# Side chains at the interface of a nanobody and MfnP

Our target was MfnP from Streptomyces, possibly just one domain of it: MAEDEKSGIEPRSFLTCVKELAQLLGGGGISMETKGWHARHLAHEVRKPLLERASLPEEWFAPLMAAAVYDPDPSFCRWFVEPAAYAFGRRRVMAALVDYLQVGTDAERAGAVRAWYSAHVPLHADRSPA

Our starting binder was a 123-residue nanobody: QVQLQESGGGLVQAGGSLRVSCAASGRTSSILATAWFRQAPGKEREFLAAMFNDGGAVYGDSVRGRFTISRDYAKNSVDLQLDGLRPEDTAVYYCAAFTDDVRRGRDVWDLYWGQGTQVTVSS

The site was a largely helical surface, where the target offered nonpolar V113, aromatic W116 and Y117, and several arginines. The nanobody met it with all three CDR loops and part of its framework. All the structures and outcomes here were computed, and none was measured.

Residues are numbered sequentially along each chain, without an antibody numbering scheme. Every swap was made in the binder, and each variant was compared with the parent sequence, the best design up to that point.

## 1. F98W

Modeling suggested that, upon the F98W swap, the binder lost a great deal of affinity. In CDR3, F98 had rested against the target's V113 and W116, but with tryptophan there was no reliable pose to inspect. Perhaps the larger ring system needed more room than this spot offered. We kept the starting sequence.

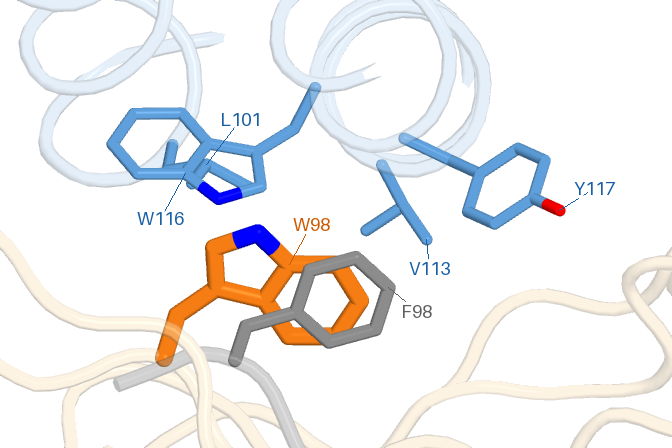
F98W near the target's L101, V113, W116 and Y117, with the old side chain gray, the new one orange and target residues blue. Each close-up shows one of several predicted models, with close polar atoms joined by dashes; the discussion ignores those that don't recur across predictions.

## 2. L111G

If L111G were made, binding would probably be compromised. This CDR3 leucine had lain against the target's Y117 and H120, whereas glycine only grazed W116. The binder shifted, making new contacts with the target's M94, D99 and Q102 but giving up others with A95, A110 and W116. The leucine had likely helped seat the loop, and the parent sequence stayed.

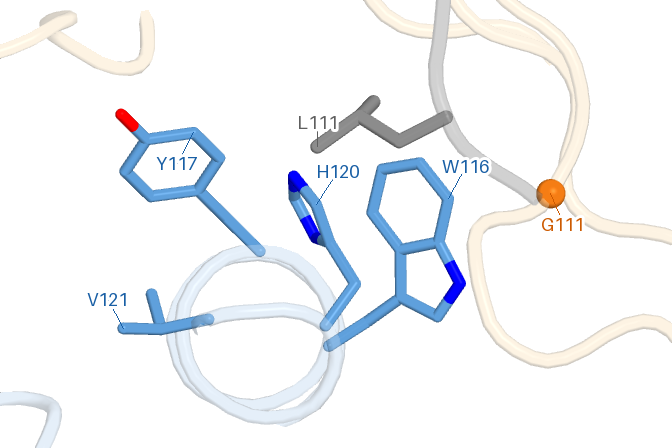
L111G beside the target's W116, Y117, H120 and V121.

## 3. D110L

D110L was predicted to render the binder far less potent at binding the target, and we set it aside. D110, in CDR3, had formed a backbone hydrogen bond to the target's W116, and the variant could not be placed with confidence. Leucine has the same backbone, so that contact alone did not explain the loss. A bulky, greasy side chain may have disturbed the loop.

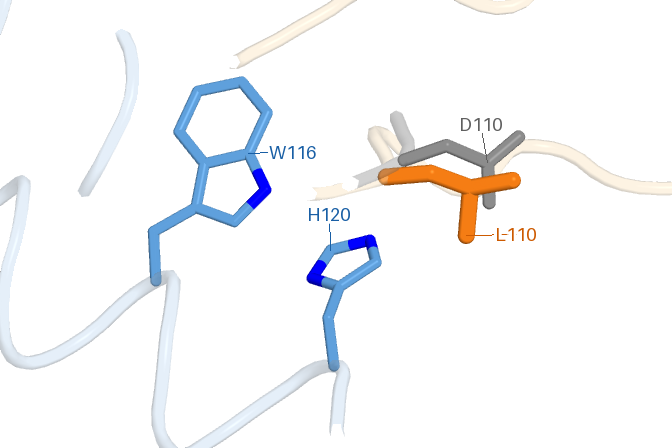
D110L laid onto the parent's pose, with the target's W116 and H120.

## 4. L32S and F98S

With L32S and F98S together, modeling suggested a steep loss of affinity. The binder's L32, in CDR1, and F98 had both leaned on the target's W116, with F98 also reaching V113. No dependable pose emerged for the variant. Small polar serines probably covered that surface poorly, though we could not divide the blame. Neither was kept.

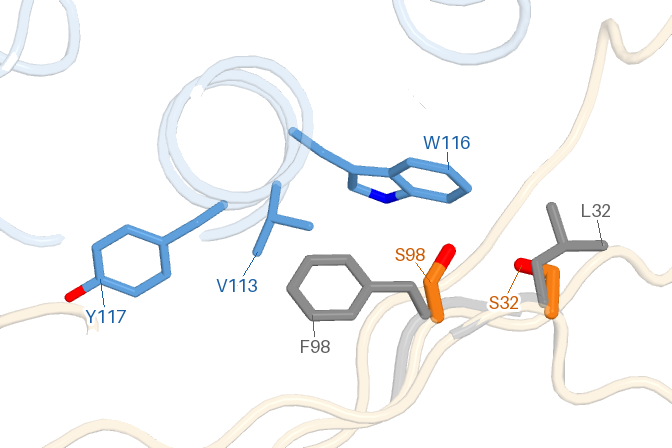
L32S and F98S laid onto the parent's pose, near the target's V113, W116 and Y117.

## 5. D107T

If D107T were made, binding would probably be improved. The CDR3 aspartate had formed a salt bridge with the target's R90; threonine instead made a backbone hydrogen bond to R91. Exposed salt bridges often contribute little, because water competes for both charges, and the new arrangement may have suited the loop better. This variant became the parent sequence.

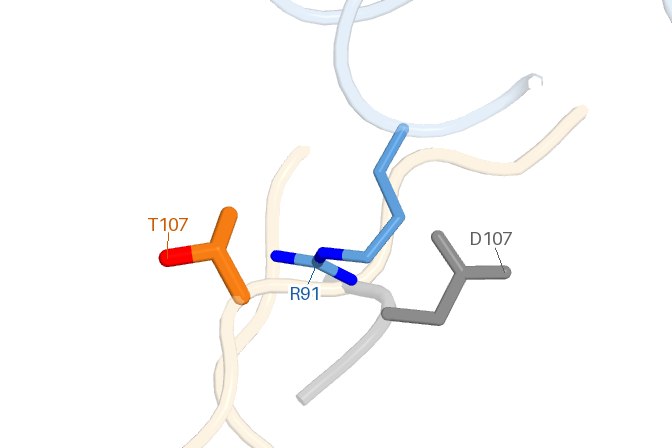
D107T beside the target's R91, with the old binder laid onto the new pose.

## 6. N53K and F98L

N53K and F98L together were predicted to render the binder more potent. Position 53, in CDR2, had no lasting target contact before or after, while L98 retained the phenylalanine's contacts with the target's V113 and W116.

The gains appeared elsewhere. The binder's E44 hydrogen-bonded to the target's Y117, its V58 reached R109, and its L111 reached W116. A smaller hydrophobe at 98 may have let the surfaces settle together, but neither swap was tested alone. Both joined D107T in the parent sequence.

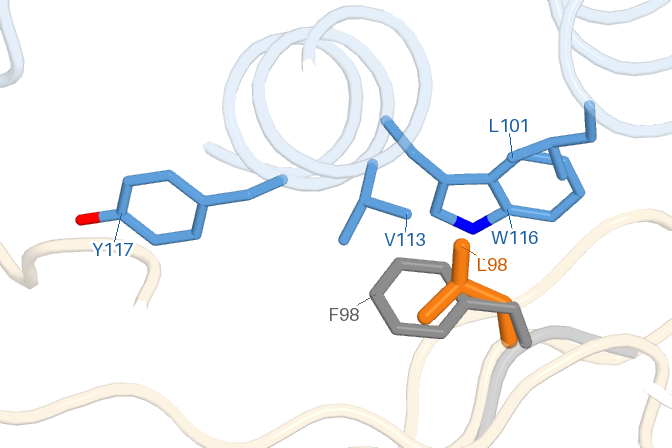
F98L among the target's L101, V113, W116 and Y117.

## 7. F52L and L111P

Modeling suggested that, upon F52L and L111P, affinity fell sharply. In CDR2, F52 had spanned the target's L101, R109 and V113, but leucine reached only R109. Proline at 111 held the target's W116 and H120 and let go of Y117. Some packing appeared elsewhere, while the binder's L32, F37 and E44 each lost a contact. Both replacements probably covered too little surface, and we kept neither.

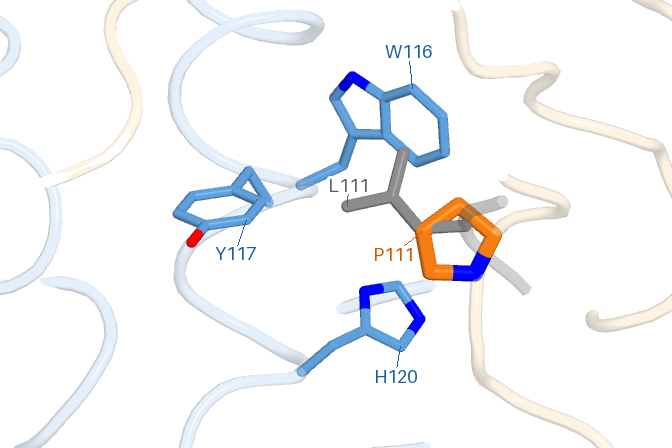
L111P against the target's W116, Y117 and H120.

## 8. D110S

If D110S were made, binding would probably be about the same. Serine preserved the backbone hydrogen bond to the target's W116, and the binder's L98 picked up the target's L101. Set beside D110L, this suggested that position 110 could spare its charge, provided the side chain stayed small or polar. With no clear gain, the parent sequence retained aspartate.

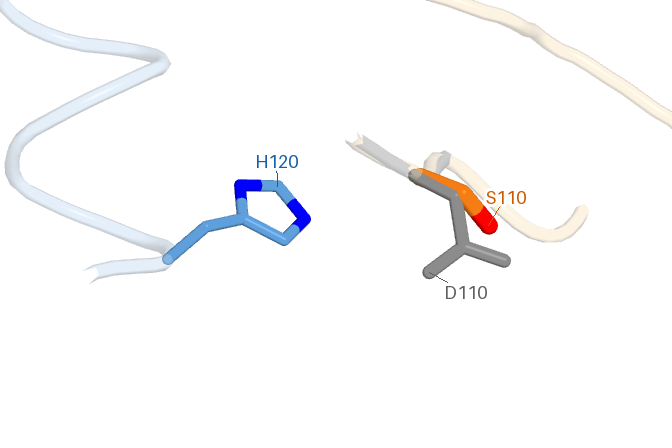
D110S near the target's H120.

## 9. R106E

R106E was predicted to leave the binder about as potent as before. In CDR3, R106 had lain against the target's R91, positive charge near positive charge. You might expect glutamate to help, but it scarcely reached R91, and the binder's V58 lost the target's R109. Any relief from repulsion may have been offset by lost packing. We stayed with arginine.

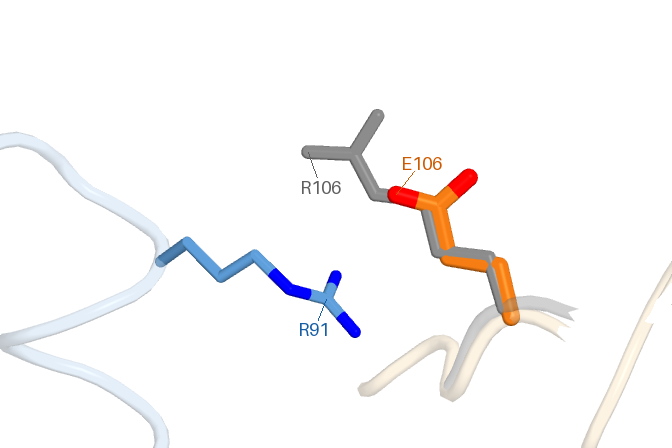
R106E beside the target's R91.

## 10. D54N and L98R

Upon D54N and L98R, the modeled binder lost much of its affinity. D54, in CDR2, had formed a salt bridge with the target's R109, and L98 had sat against V113 and W116. The variant yielded no trustworthy pose. Putting a charge into nonpolar packing seemed the likelier problem, although this pair could not settle that. The parent sequence was unchanged.

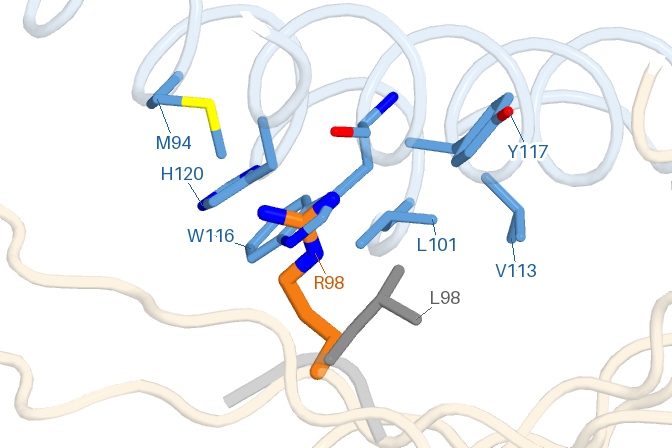
L98R laid onto the parent's pose, with the target's M94, L101, V113, W116, Y117 and H120.

## 11. T99M and L111Q

If T99M and L111Q were made, binding would probably be weakened. Position 99, in CDR3, merely brushed the target's W116 with either side chain. Glutamine at 111 kept the target's W116 and H120 but lost Y117, as proline had. That hinted that leucine's packing against the tyrosine mattered, though methionine may have contributed to the loss. Neither swap went forward.

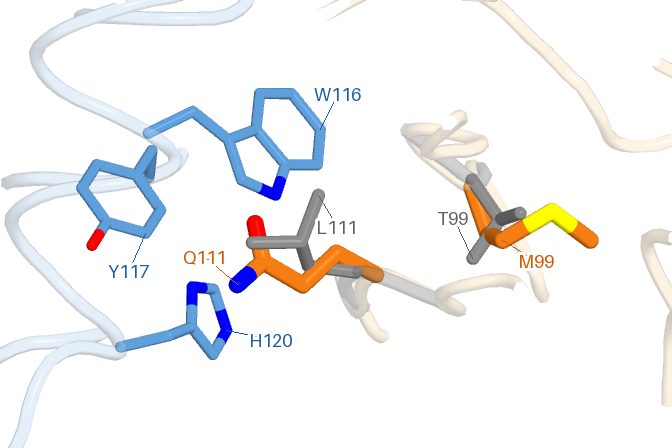
T99M and L111Q near the target's W116, Y117 and H120.

## 12. D54F and T107I

D54F and T107I were predicted to make the binder neither more nor less potent, so the parent sequence stood. Phenylalanine gave up the salt bridge to the target's R109, and isoleucine kept the backbone hydrogen bond to R91. The binder's R106 came away from R91, but its G55 and R45 gained backbone hydrogen bonds to R109 and Y117, and its E44 met C77. The salt bridge looked dispensable, at least with these compensations.

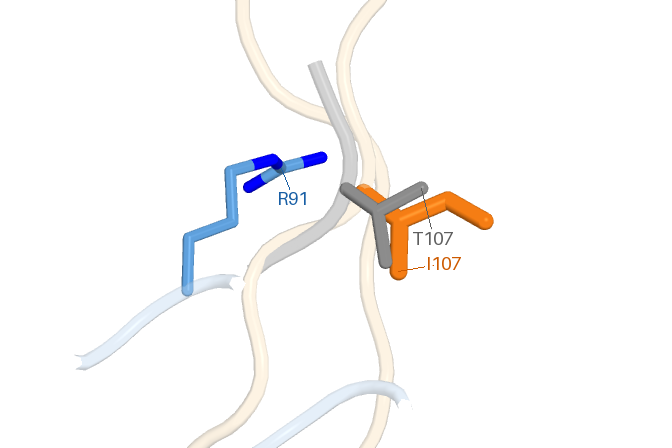
T107I beside the target's R91.

## 13. F52G and R106K

Modeling suggested that, upon F52G and R106K, the binder lost affinity heavily. It adopted a different pose: G52 left the target's L101, R109 and V113 and only skimmed W116, Y117 and H120, while K106 left R91 and grazed D73. Since position 106 had tolerated even a charge reversal, removing the aromatic ring was the more plausible cause. We discarded both swaps.

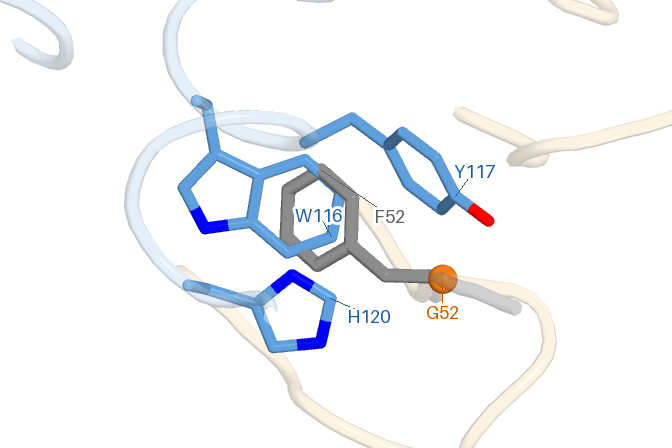
F52G with the target's W116, Y117 and H120, the old binder laid onto the new pose.

## 14. L98E

If L98E were made, binding would probably be severely compromised. Leucine had nestled against the target's V113 and W116, and glutamate left no convincing pose. Here the swap stood alone, so position 98 was responsible. Stripping water from a carboxylate to bury it against nonpolar groups is costly, which likely explained the result. Leucine stayed.

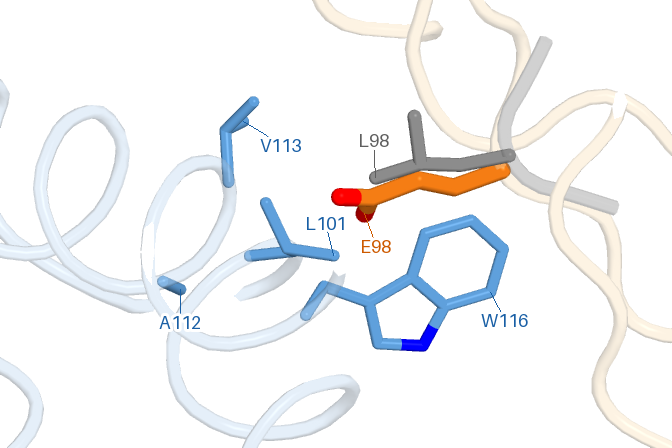
L98E near the target's L101, A112, V113 and W116.

## 15. A35F

A35F was predicted to render the binder much less potent. This CDR1 alanine had hardly reached the target's V113, and phenylalanine did pack against it. But the pose moved, and the binder's L32, F37 and E44 lost their respective contacts with the target's W116, V113 and Y117. The ring seemed to act as a wedge, and we did not keep it.

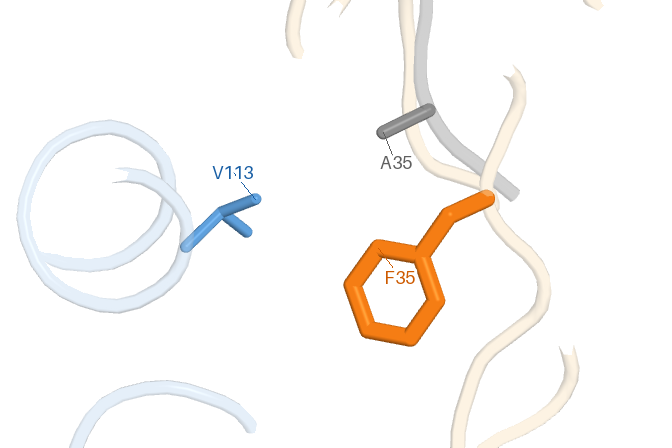
A35F against the target's V113.

## 16. A35L and L111M

With A35L and L111M, modeling suggested a large drop in affinity. The binder's A35 had sat just within reach of the target's V113, and its L111 against W116, Y117 and H120; the variant had no credible pose. Crowding at 35 would fit the A35F result, though methionine's share was unknown. The parent sequence remained.

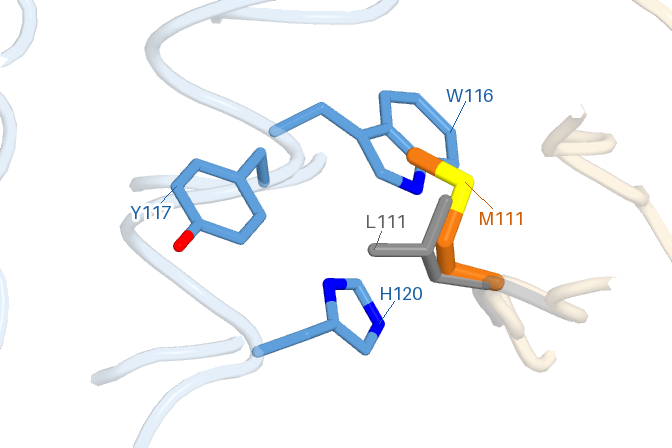
L111M laid onto the parent's pose, beside the target's W116, Y117 and H120.

## What the predictions favored

The best design was variant 6, carrying N53K, F98L and D107T: QVQLQESGGGLVQAGGSLRVSCAASGRTSSILATAWFRQAPGKEREFLAAMFKDGGAVYGDSVRGRFTISRDYAKNSVDLQLDGLRPEDTAVYYCAALTDDVRRGRTVWDLYWGQGTQVTVSS

It was predicted to bind far better than the starting nanobody, with a confidently modeled interface.

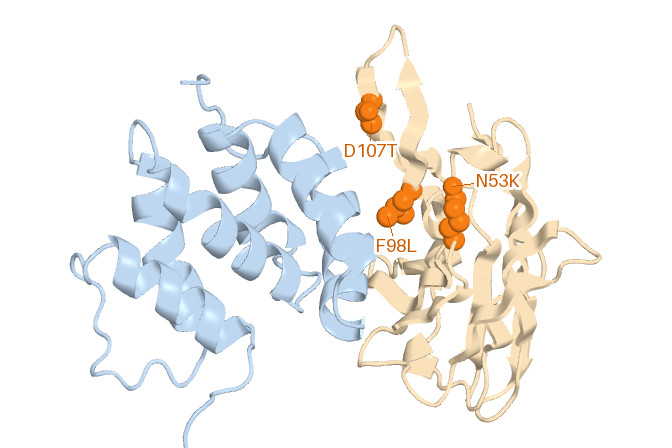
The final complex, target pale blue and binder pale orange, with side chains that differ from the start as orange spheres.

So what did MfnP want? The predictions favored close hydrophobic packing around its V113, W116 and Y117. On the binder, that meant a medium-sized hydrophobe at 98, with leucine in the best design, alongside leucine at 111 and phenylalanine at 52, although 52 was only changed in pairs. L32 added cover on the target's W116. The binder's F37, F47, W109 and W113 extended the packing but were never varied.

Charge pairing seemed less important. The models favored threonine over aspartate at binder position 107, whose backbone bonded to the target's R91. They accepted aspartate or serine at 110, and either charge at 106.

What they disfavored was tryptophan or a charge at binder position 98, leucine at 110, shrinking 52, replacing L111, and enlarging A35, where one new contact came at the price of several existing ones.